The target was the bacterial ribosome-associated translation inhibitor RaiA.

Target sequence: MEMRISARHFELDSAIKSYAEKRLGDIDKYFNRITDAELILTKENYRYTAELILSVPQRKLMAKATDDELTVALDMLSTKIEAQLSKFKEKLKNHRP

Starting binder: SEDEEELAILEKIDRILDEIMRYLSARIVELQDIIDEEDEDDEDEEEEDEIDRILERLLDIYQFLRQIDDRVEERIERLRQ

Co-folded model of the target and the binder:
């Protein structure tokens, strides 16, 4: 899965980009109908917020997480989006007779 | 100067956009939680579909506002150099 990564209020270095791709690049194993993915990393003061917006059939999904350390925010984000994708996948299954 | 006046306006716009995006993302997450809690047993399938459409529209708006704010911040950076 190709994911667009952008950083606000700080410069995205290659180590962080690689970590994000490693941590979040496997979500298409959970749900293979993702058509677009945008990851937004924002620094405000000493906190980092990671937001992931996914396009899936019929809607978009958003997850966000905040922490003093960017890698921790990315770890939390991965857990949240996996849970949301799992719930969405179950919802699609129930709406198909 | 013209640059100082432009910078002041752009910084205000940036703060307003940040506040709007923060508010909007919180509402988007709340709407997602509502949809996630509703099961197939919920008789309001039409309402759930309406919330899905609203959510997609809100996320489109959020992504657009983010693009605008990025351009505003780029201009601010150039004026500060």
């Amino acid at each position: 899965m190709e994911m667009r990564i952008s950083a606000r209020h700080f410069e995205l270095d290659s180590a962080i980009k690689s970590y994000a791709e490693k941590r979040l690049g496997d979500i298409d194993k959970y749900f293979n109908r993702i058509t677009d993915a945008e990851l937004i990393l924002t620094k405000e003061n000493y906190r980092y917020t990671a937001e992931l917006i996914l396009s899936v059939p019929q809607r978009k999904l958003m997850a966000k997480a905040t922490d003093d350390e960017l890698t921790v925010a990315l770890d939390m984000l991965s857990t949240k989006i996996e849970a949301q994708l799992s719930k969405f996948k179950e919802k699609l299954k129930n709406h198909r007779p | 100067s013209e640059d100082e006046e432009e910078l002041a306006i752009l910084e205000k716009i940036d703060r307003i956009l940040d506040e709007i995006m923060r508010y909007l993302s919180a509402r988007i997450v709340e709407l997602q939680d509502i949809i996630d809690e509703e099961d197939e047993d919920d008789e309001d399938e039409e309402e759930e579909d309406e919330i899905d459409r609203i959510l997609e529209r809100l996320l489109d708006i959020y992504q657009f506002l983010r693009q605008i704010d990025d351009r505003v911040e780029e201009r601010i950076e150039r004026l500060r150099q």

All structures and outcomes here were computed, and none was checked by experiment.

We begin with I35->D, in the binder's first helix, where the isoleucine only grazed the target's K91. Built from the starting design, our incumbent, this mutant was predicted to be neither stronger nor weaker as a binder. The aspartate formed salt bridges with the target's R59 and K91, but the binder's E48 lost its own bridge to K91. Perhaps one charge pair had simply replaced another. The incumbent stayed.

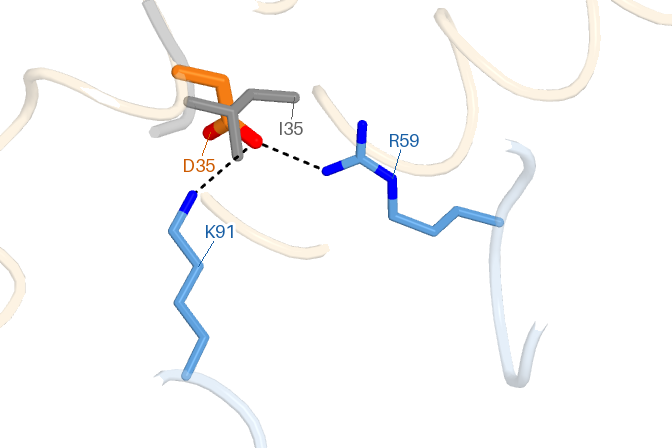
I35->D beside the target's R59 and K91, with the old side chain gray, the new one orange and target residues blue. Here and below, any dashes link polar atoms that lie close in one sampled model; some don't hold up in repeat predictions, and the text doesn't count them.

E40->D shortened a first-helix glutamate that had no steady contact with the target. It rendered the binder neither more nor less potent in the prediction. The aspartate found no partner either and carried the same charge, so the target probably had little to notice. The change was set aside.

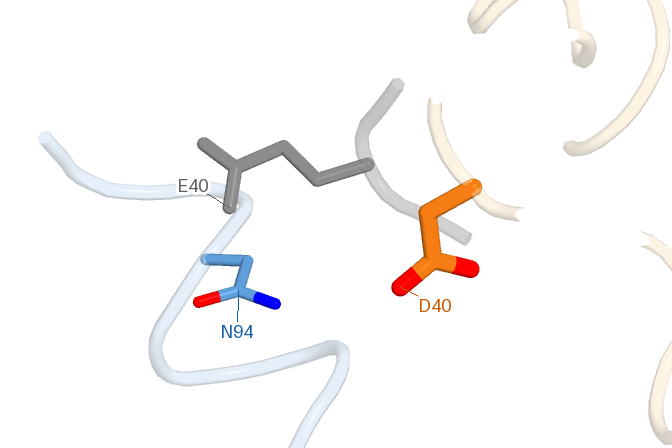
E40->D near the target's N94, with the old binder laid onto the new pose.

Q67->R took us to the second helix, and to a glutamine that also had no regular partner. Engineered into the incumbent, the change tightened predicted binding. The arginine reached the target's E38 for a salt bridge, despite lying near the target's positive R4, and the binder's neighboring R66 gained a bridge to the target's E51. Pairing with those acids apparently outweighed the repulsion and some lost packing along the first helix. This mutant became the incumbent.

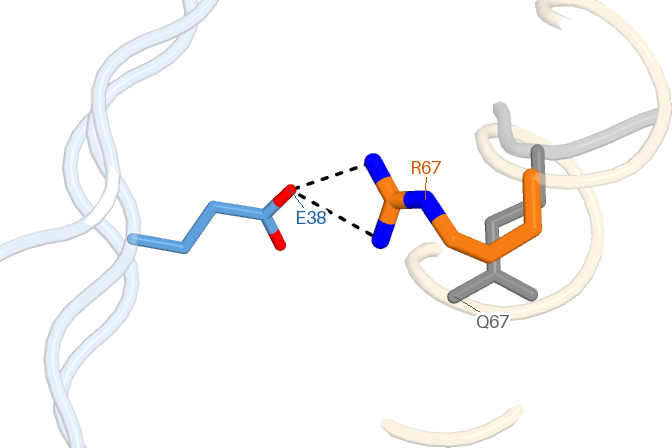
Q67->R with the target's E38.

Y62->R replaced a second-helix tyrosine that hydrogen-bonded to the target's E51 and lay against E51, I53 and M62. It would seem that this left predicted affinity far lower. The arginine made a salt bridge with E51, but the ring's packing was gone, the pose shifted, and the binder's S25 and I28 came away from the target's M62. A charge pair was evidently poor payment for uncovering a hydrophobic patch. We kept the tyrosine.

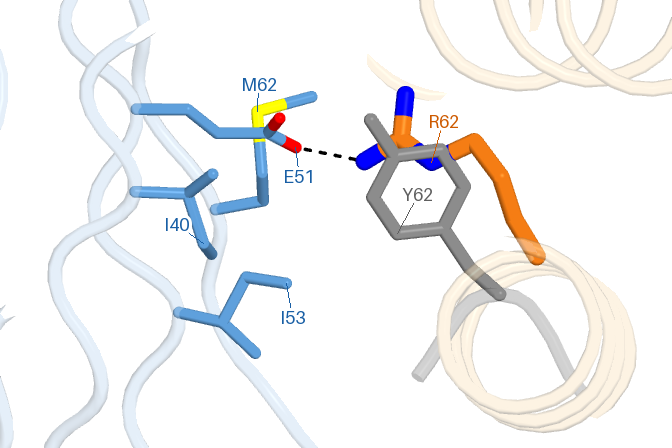
Y62->R among the target's I40, E51, I53 and M62.

L55->A trimmed a second-helix leucine that just brushed the target's R59. Made from the incumbent, this mutant was the weaker binder by prediction, and was dropped. The alanine had no steady contact, and although hydrogen bonds appeared elsewhere, the binder's E56, L59 and Y62 each lost some packing on the target. The leucine may have been supporting the neighbors that did the touching.

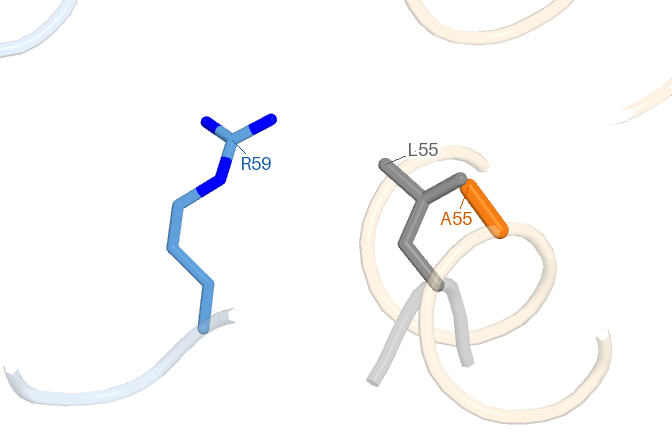
L55->A with the target's R59.

One turn along, L59->Y altered a leucine nestled against the target's I53, K60, L61 and M62. The change made the modelled binder less potent. The tyrosine kept K60 and M62, and hydrogen-bonded to the M62 backbone, but gave up I53 and L61. The binder's D52 also lost its salt bridge to the target's R59. The site seemed to suit a compact, branched side chain better than a long ring, and the leucine stayed.

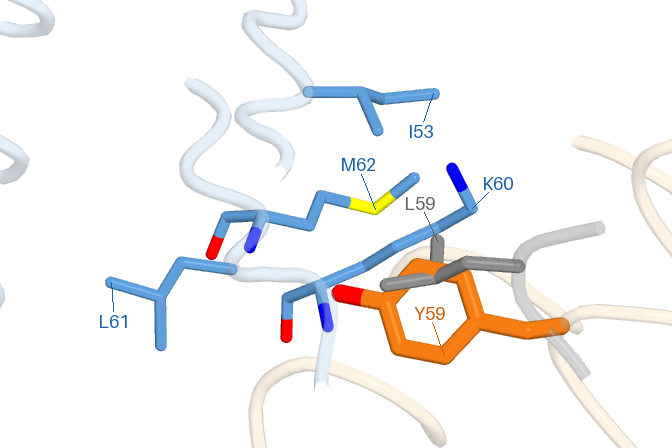
L59->Y among the target's I53, K60, L61 and M62.

Back in the first helix, A26->S added a hydroxyl to an alanine with no lasting target contact. Placed in the incumbent, it preserved predicted binding. The serine hydrogen-bonded to the target's K64, and the binder's S25 to the target's E51. Such bonds may gain little when they merely replace bonds to water. The change was not kept.

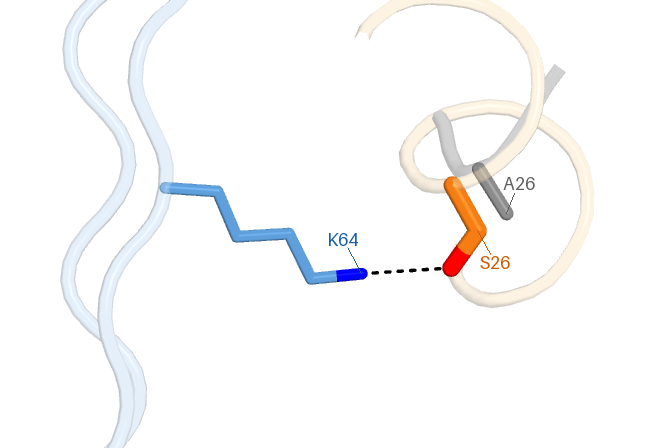
A26->S with the target's K64.

Y62->H put a smaller ring in place of the tyrosine that spanned the target's E51, I53 and M62. Computed affinity came out far lower, and the incumbent held. The histidine touched only M62, with neither the hydrogen bond to E51 nor the packing on I53. Arginine had reached the acid without covering the patch, and histidine covered a little of the patch without reaching the acid. Tyrosine's value probably lay in doing both.

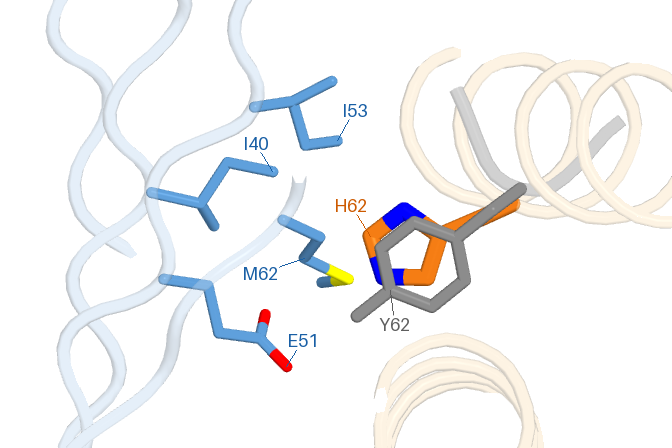
Y62->H with the target's I40, E51, I53 and M62.

Next door, Q63->K changed a glutamine that hydrogen-bonded to the target's E38 and K60 while resting on I53. Built from the incumbent, this mutant was predicted to be much the weaker binder. The lysine still rested on I53 but made neither hydrogen bond. An amide can donate to an acid and accept from a lysine, whereas a lysine can only donate, which likely explains the poor fit. The glutamine remained.

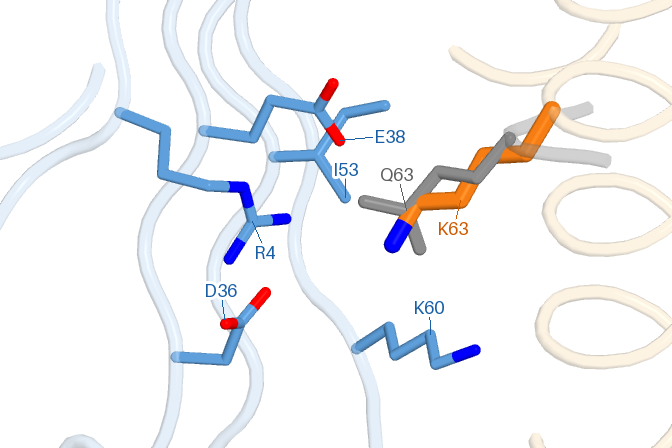
Q63->K amid the target's R4, D36, E38, I53 and K60.

E45->S removed a second-helix acid that made glancing contact with the target's H95 and R96. This left the binder about as potent as before in the model. The serine still skimmed R96, and nothing else changed noticeably, suggesting that the target's tail contributed little here. The incumbent stood.

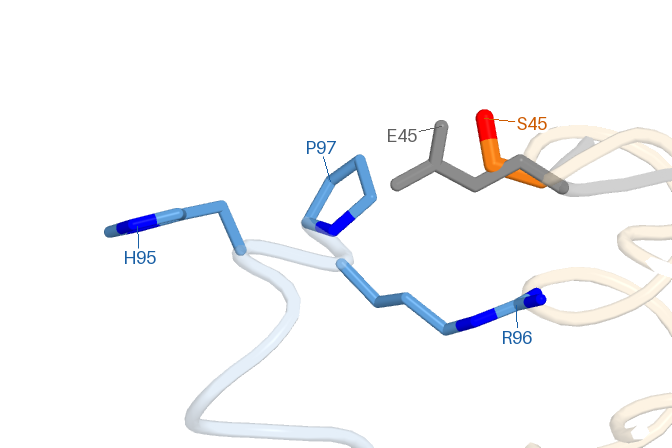
E45->S near the target's H95, R96 and P97.

E40->N returned to the binder's unpartnered first-helix glutamate, this time removing its charge. Introduced into the incumbent, the change maintained predicted binding. The asparagine made no steady contact, so neither length nor charge appeared to matter much here. We kept the glutamate.

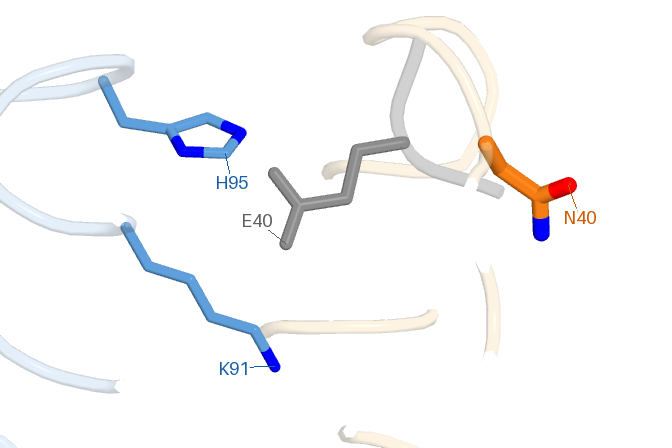
E40->N near the target's K91 and H95.

D14->N neutralized a first-helix aspartate that only just reached the target's R8. It would seem that this left predicted affinity lower. The asparagine had no steady contact, and the binder's R66 and R67 lost their salt bridges to the target's E51 and E38. The acid may have helped offset the positive charge gathered around R8, though its faint contact did not really explain the result. The change was discarded.

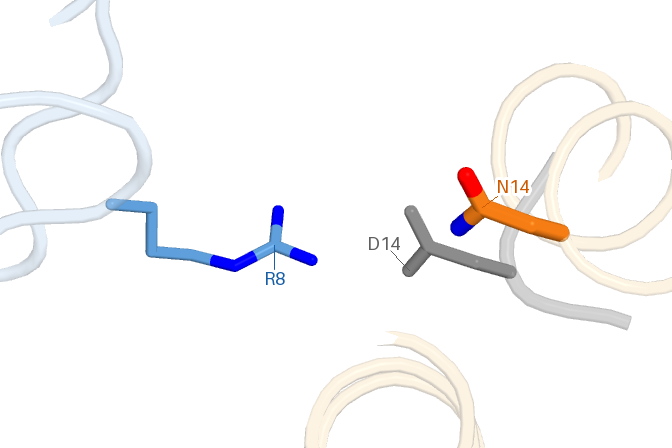
D14->N with the target's R8.

Q32->W put a bulky ring where a first-helix glutamine hydrogen-bonded to the backbone of the target's M62. Derived from the incumbent, this mutant was predicted to be the weaker binder by a wide margin. The model could not place it on the target with any confidence, so there were no new contacts to interpret. Tryptophan may have been too large to sit against that strand. The incumbent stayed.

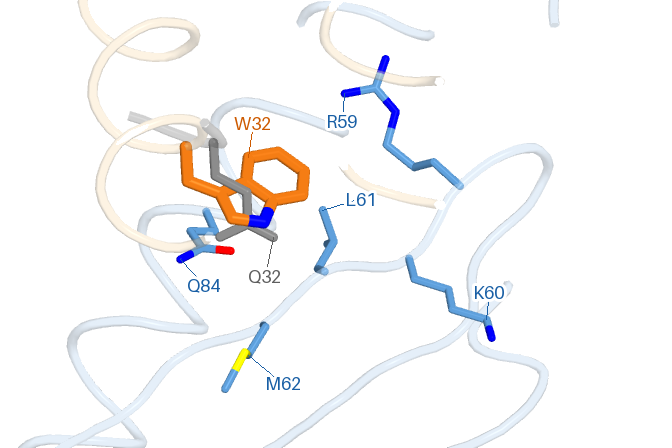
Q32->W with the target's R59, K60, L61, M62 and Q84.

R67->Y replaced the second-helix arginine that paired with the target's E38 and lay close to R4. The change rendered the binder less potent in the prediction. The tyrosine, like the original glutamine, found no steady partner. Relief from R4 apparently did not make up for the lost salt bridge, and we kept the arginine.

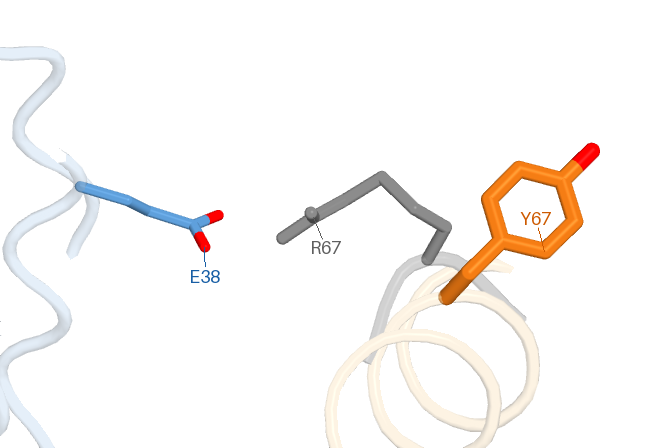
R67->Y with the target's E38.

Q63->Y revisited the binder glutamine that linked the target's E38 and K60 above I53. Engineered into the incumbent, it greatly loosened predicted binding. The ring lay on I53 and K60 but hydrogen-bonded to neither E38 nor K60, and the binder's D52, E56 and L59 lost some packing. As with lysine, touching I53 seemed insufficient without the amide's hydrogen bonds. The change was dropped.

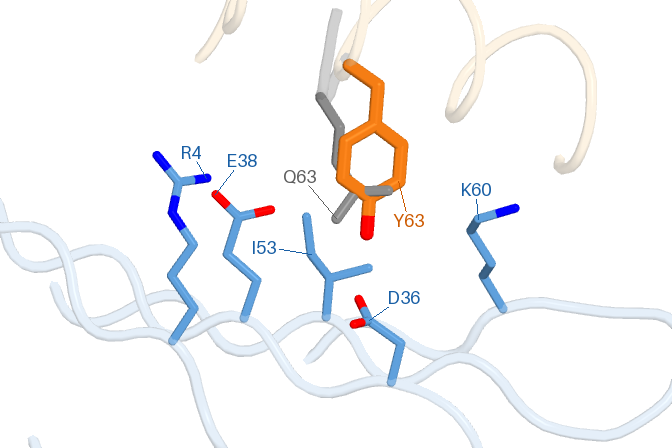
Q63->Y amid the target's R4, D36, E38, I53 and K60.

R66->N shortened a second-helix arginine that bridged to the target's E51 and lay on I40, but also pressed against the like-charged R8. This appeared to leave predicted affinity higher. The asparagine kept the contact with I40 and hydrogen-bonded to the target's S6 and E38. Meanwhile the binder's M21 settled onto R8, its D18 bonded to H9, and its S25 to E51. Relieving the repulsion and crowding at R8 probably outweighed the lost salt bridges, including one from the binder's E73. This mutant became the incumbent.

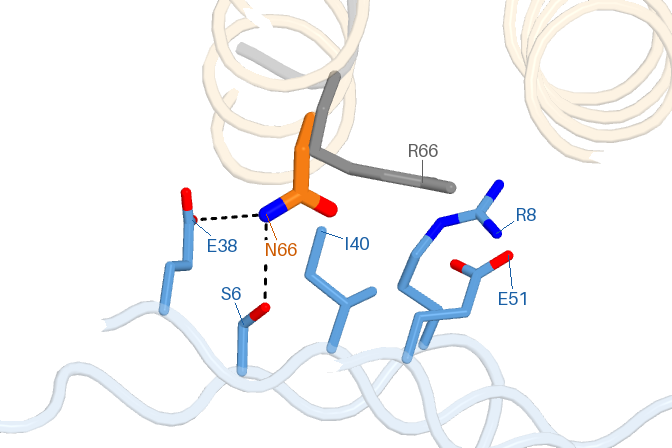
R66->N among the target's S6, R8, E38, I40 and E51.

D49->E lengthened a second-helix aspartate with no steady target contact. Built from the new incumbent, the mutant was predicted to bind about equally well. The glutamate made no contact either, as one might expect of a conservative swap away from the target. The incumbent was unchanged.

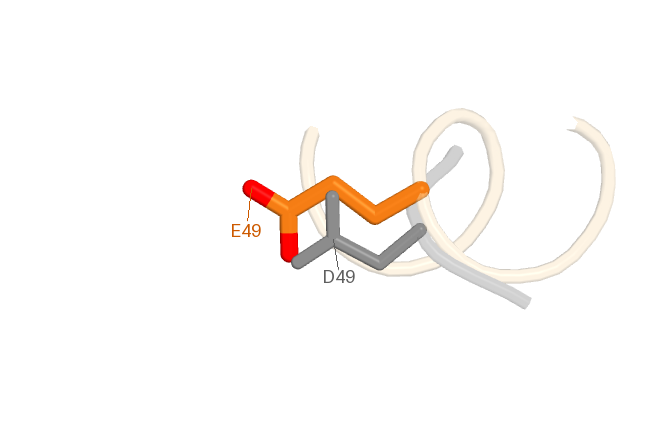
D49->E, with no target residue close enough to be drawn.

S25->D put a charge on a first-helix serine that hydrogen-bonded to the target's E51 and K64. It made the binder less potent by prediction. The aspartate gained a salt bridge with K64 but sat close to the negative E51, and the binder's I28 and Y62 lost their packing on the target's M62. A neutral hydroxyl could apparently serve both neighbors, while an acid repelled one. The serine stayed.

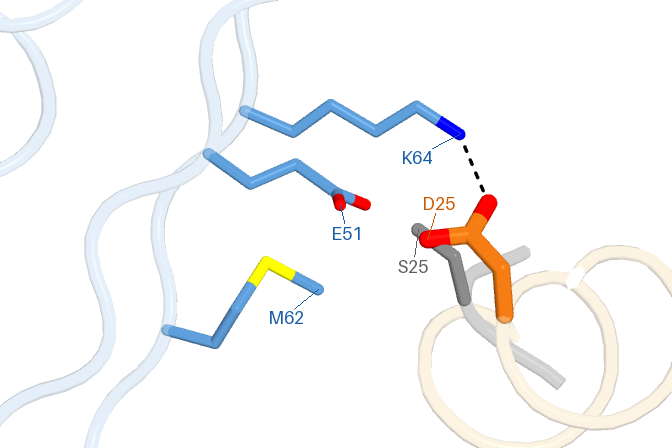
S25->D with the target's E51, M62 and K64.

The best design overall was therefore R66->N/Q67->R, with a confidently modelled interface and far better predicted binding than the start. Curiously, its R67 no longer showed a steady contact with the target's E38, now engaged by the binder's N66, so the arginine's contribution in this final setting remained uncertain.

Final binder: SEDEEELAILEKIDRILDEIMRYLSARIVELQDIIDEEDEDDEDEEEEDEIDRILERLLDIYQFLNRIDDRVEERIERLRQ

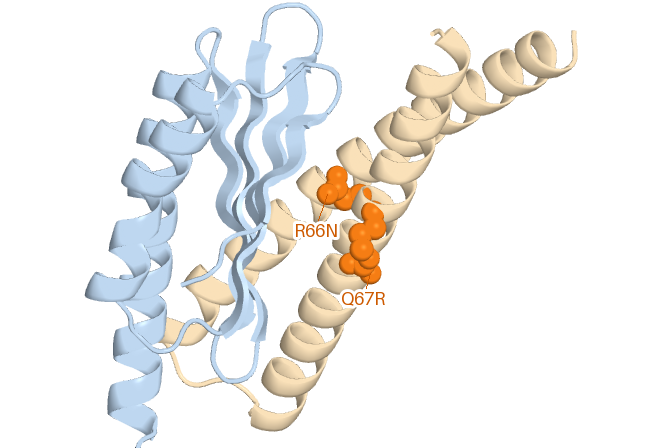
The whole final complex, with the target pale blue, the binder pale orange and the changed side chains, N66 and R67, as orange spheres.

So what did this target want? The predictions favored covering the hydrophobic patch on its strands, around I40, I53 and M62, with the binder's I28, L59 and Y62. Leucine suited position 59, with L55 possibly supporting it, and position 62 called for a ring that could also hydrogen-bond to the target's E51.

Around that patch, they favored neutral polar side chains on the binder: S25 between the target's E51 and K64, Q63 between E38 and K60, N66 beside S6 and E38, and Q32 against the M62 backbone. Farther out, the binder's acids met the target's bases, with D18 and D69 at R8, D52 at R59, D60 at K60 and D39 at K91, while the binder's R22 paired with the target's E44. Aspartate was preferred at binder position 14, and arginine at 67, at least while R66 was present.

The predictions argued against large rings at binder positions 32, 59 and 63, against a positive charge crowding the target's R8, and against placing a charge between oppositely charged target residues. Changes tried at binder positions 26, 35, 40, 45 and 49 made little predicted difference, even when they added a hydrogen bond or a salt bridge.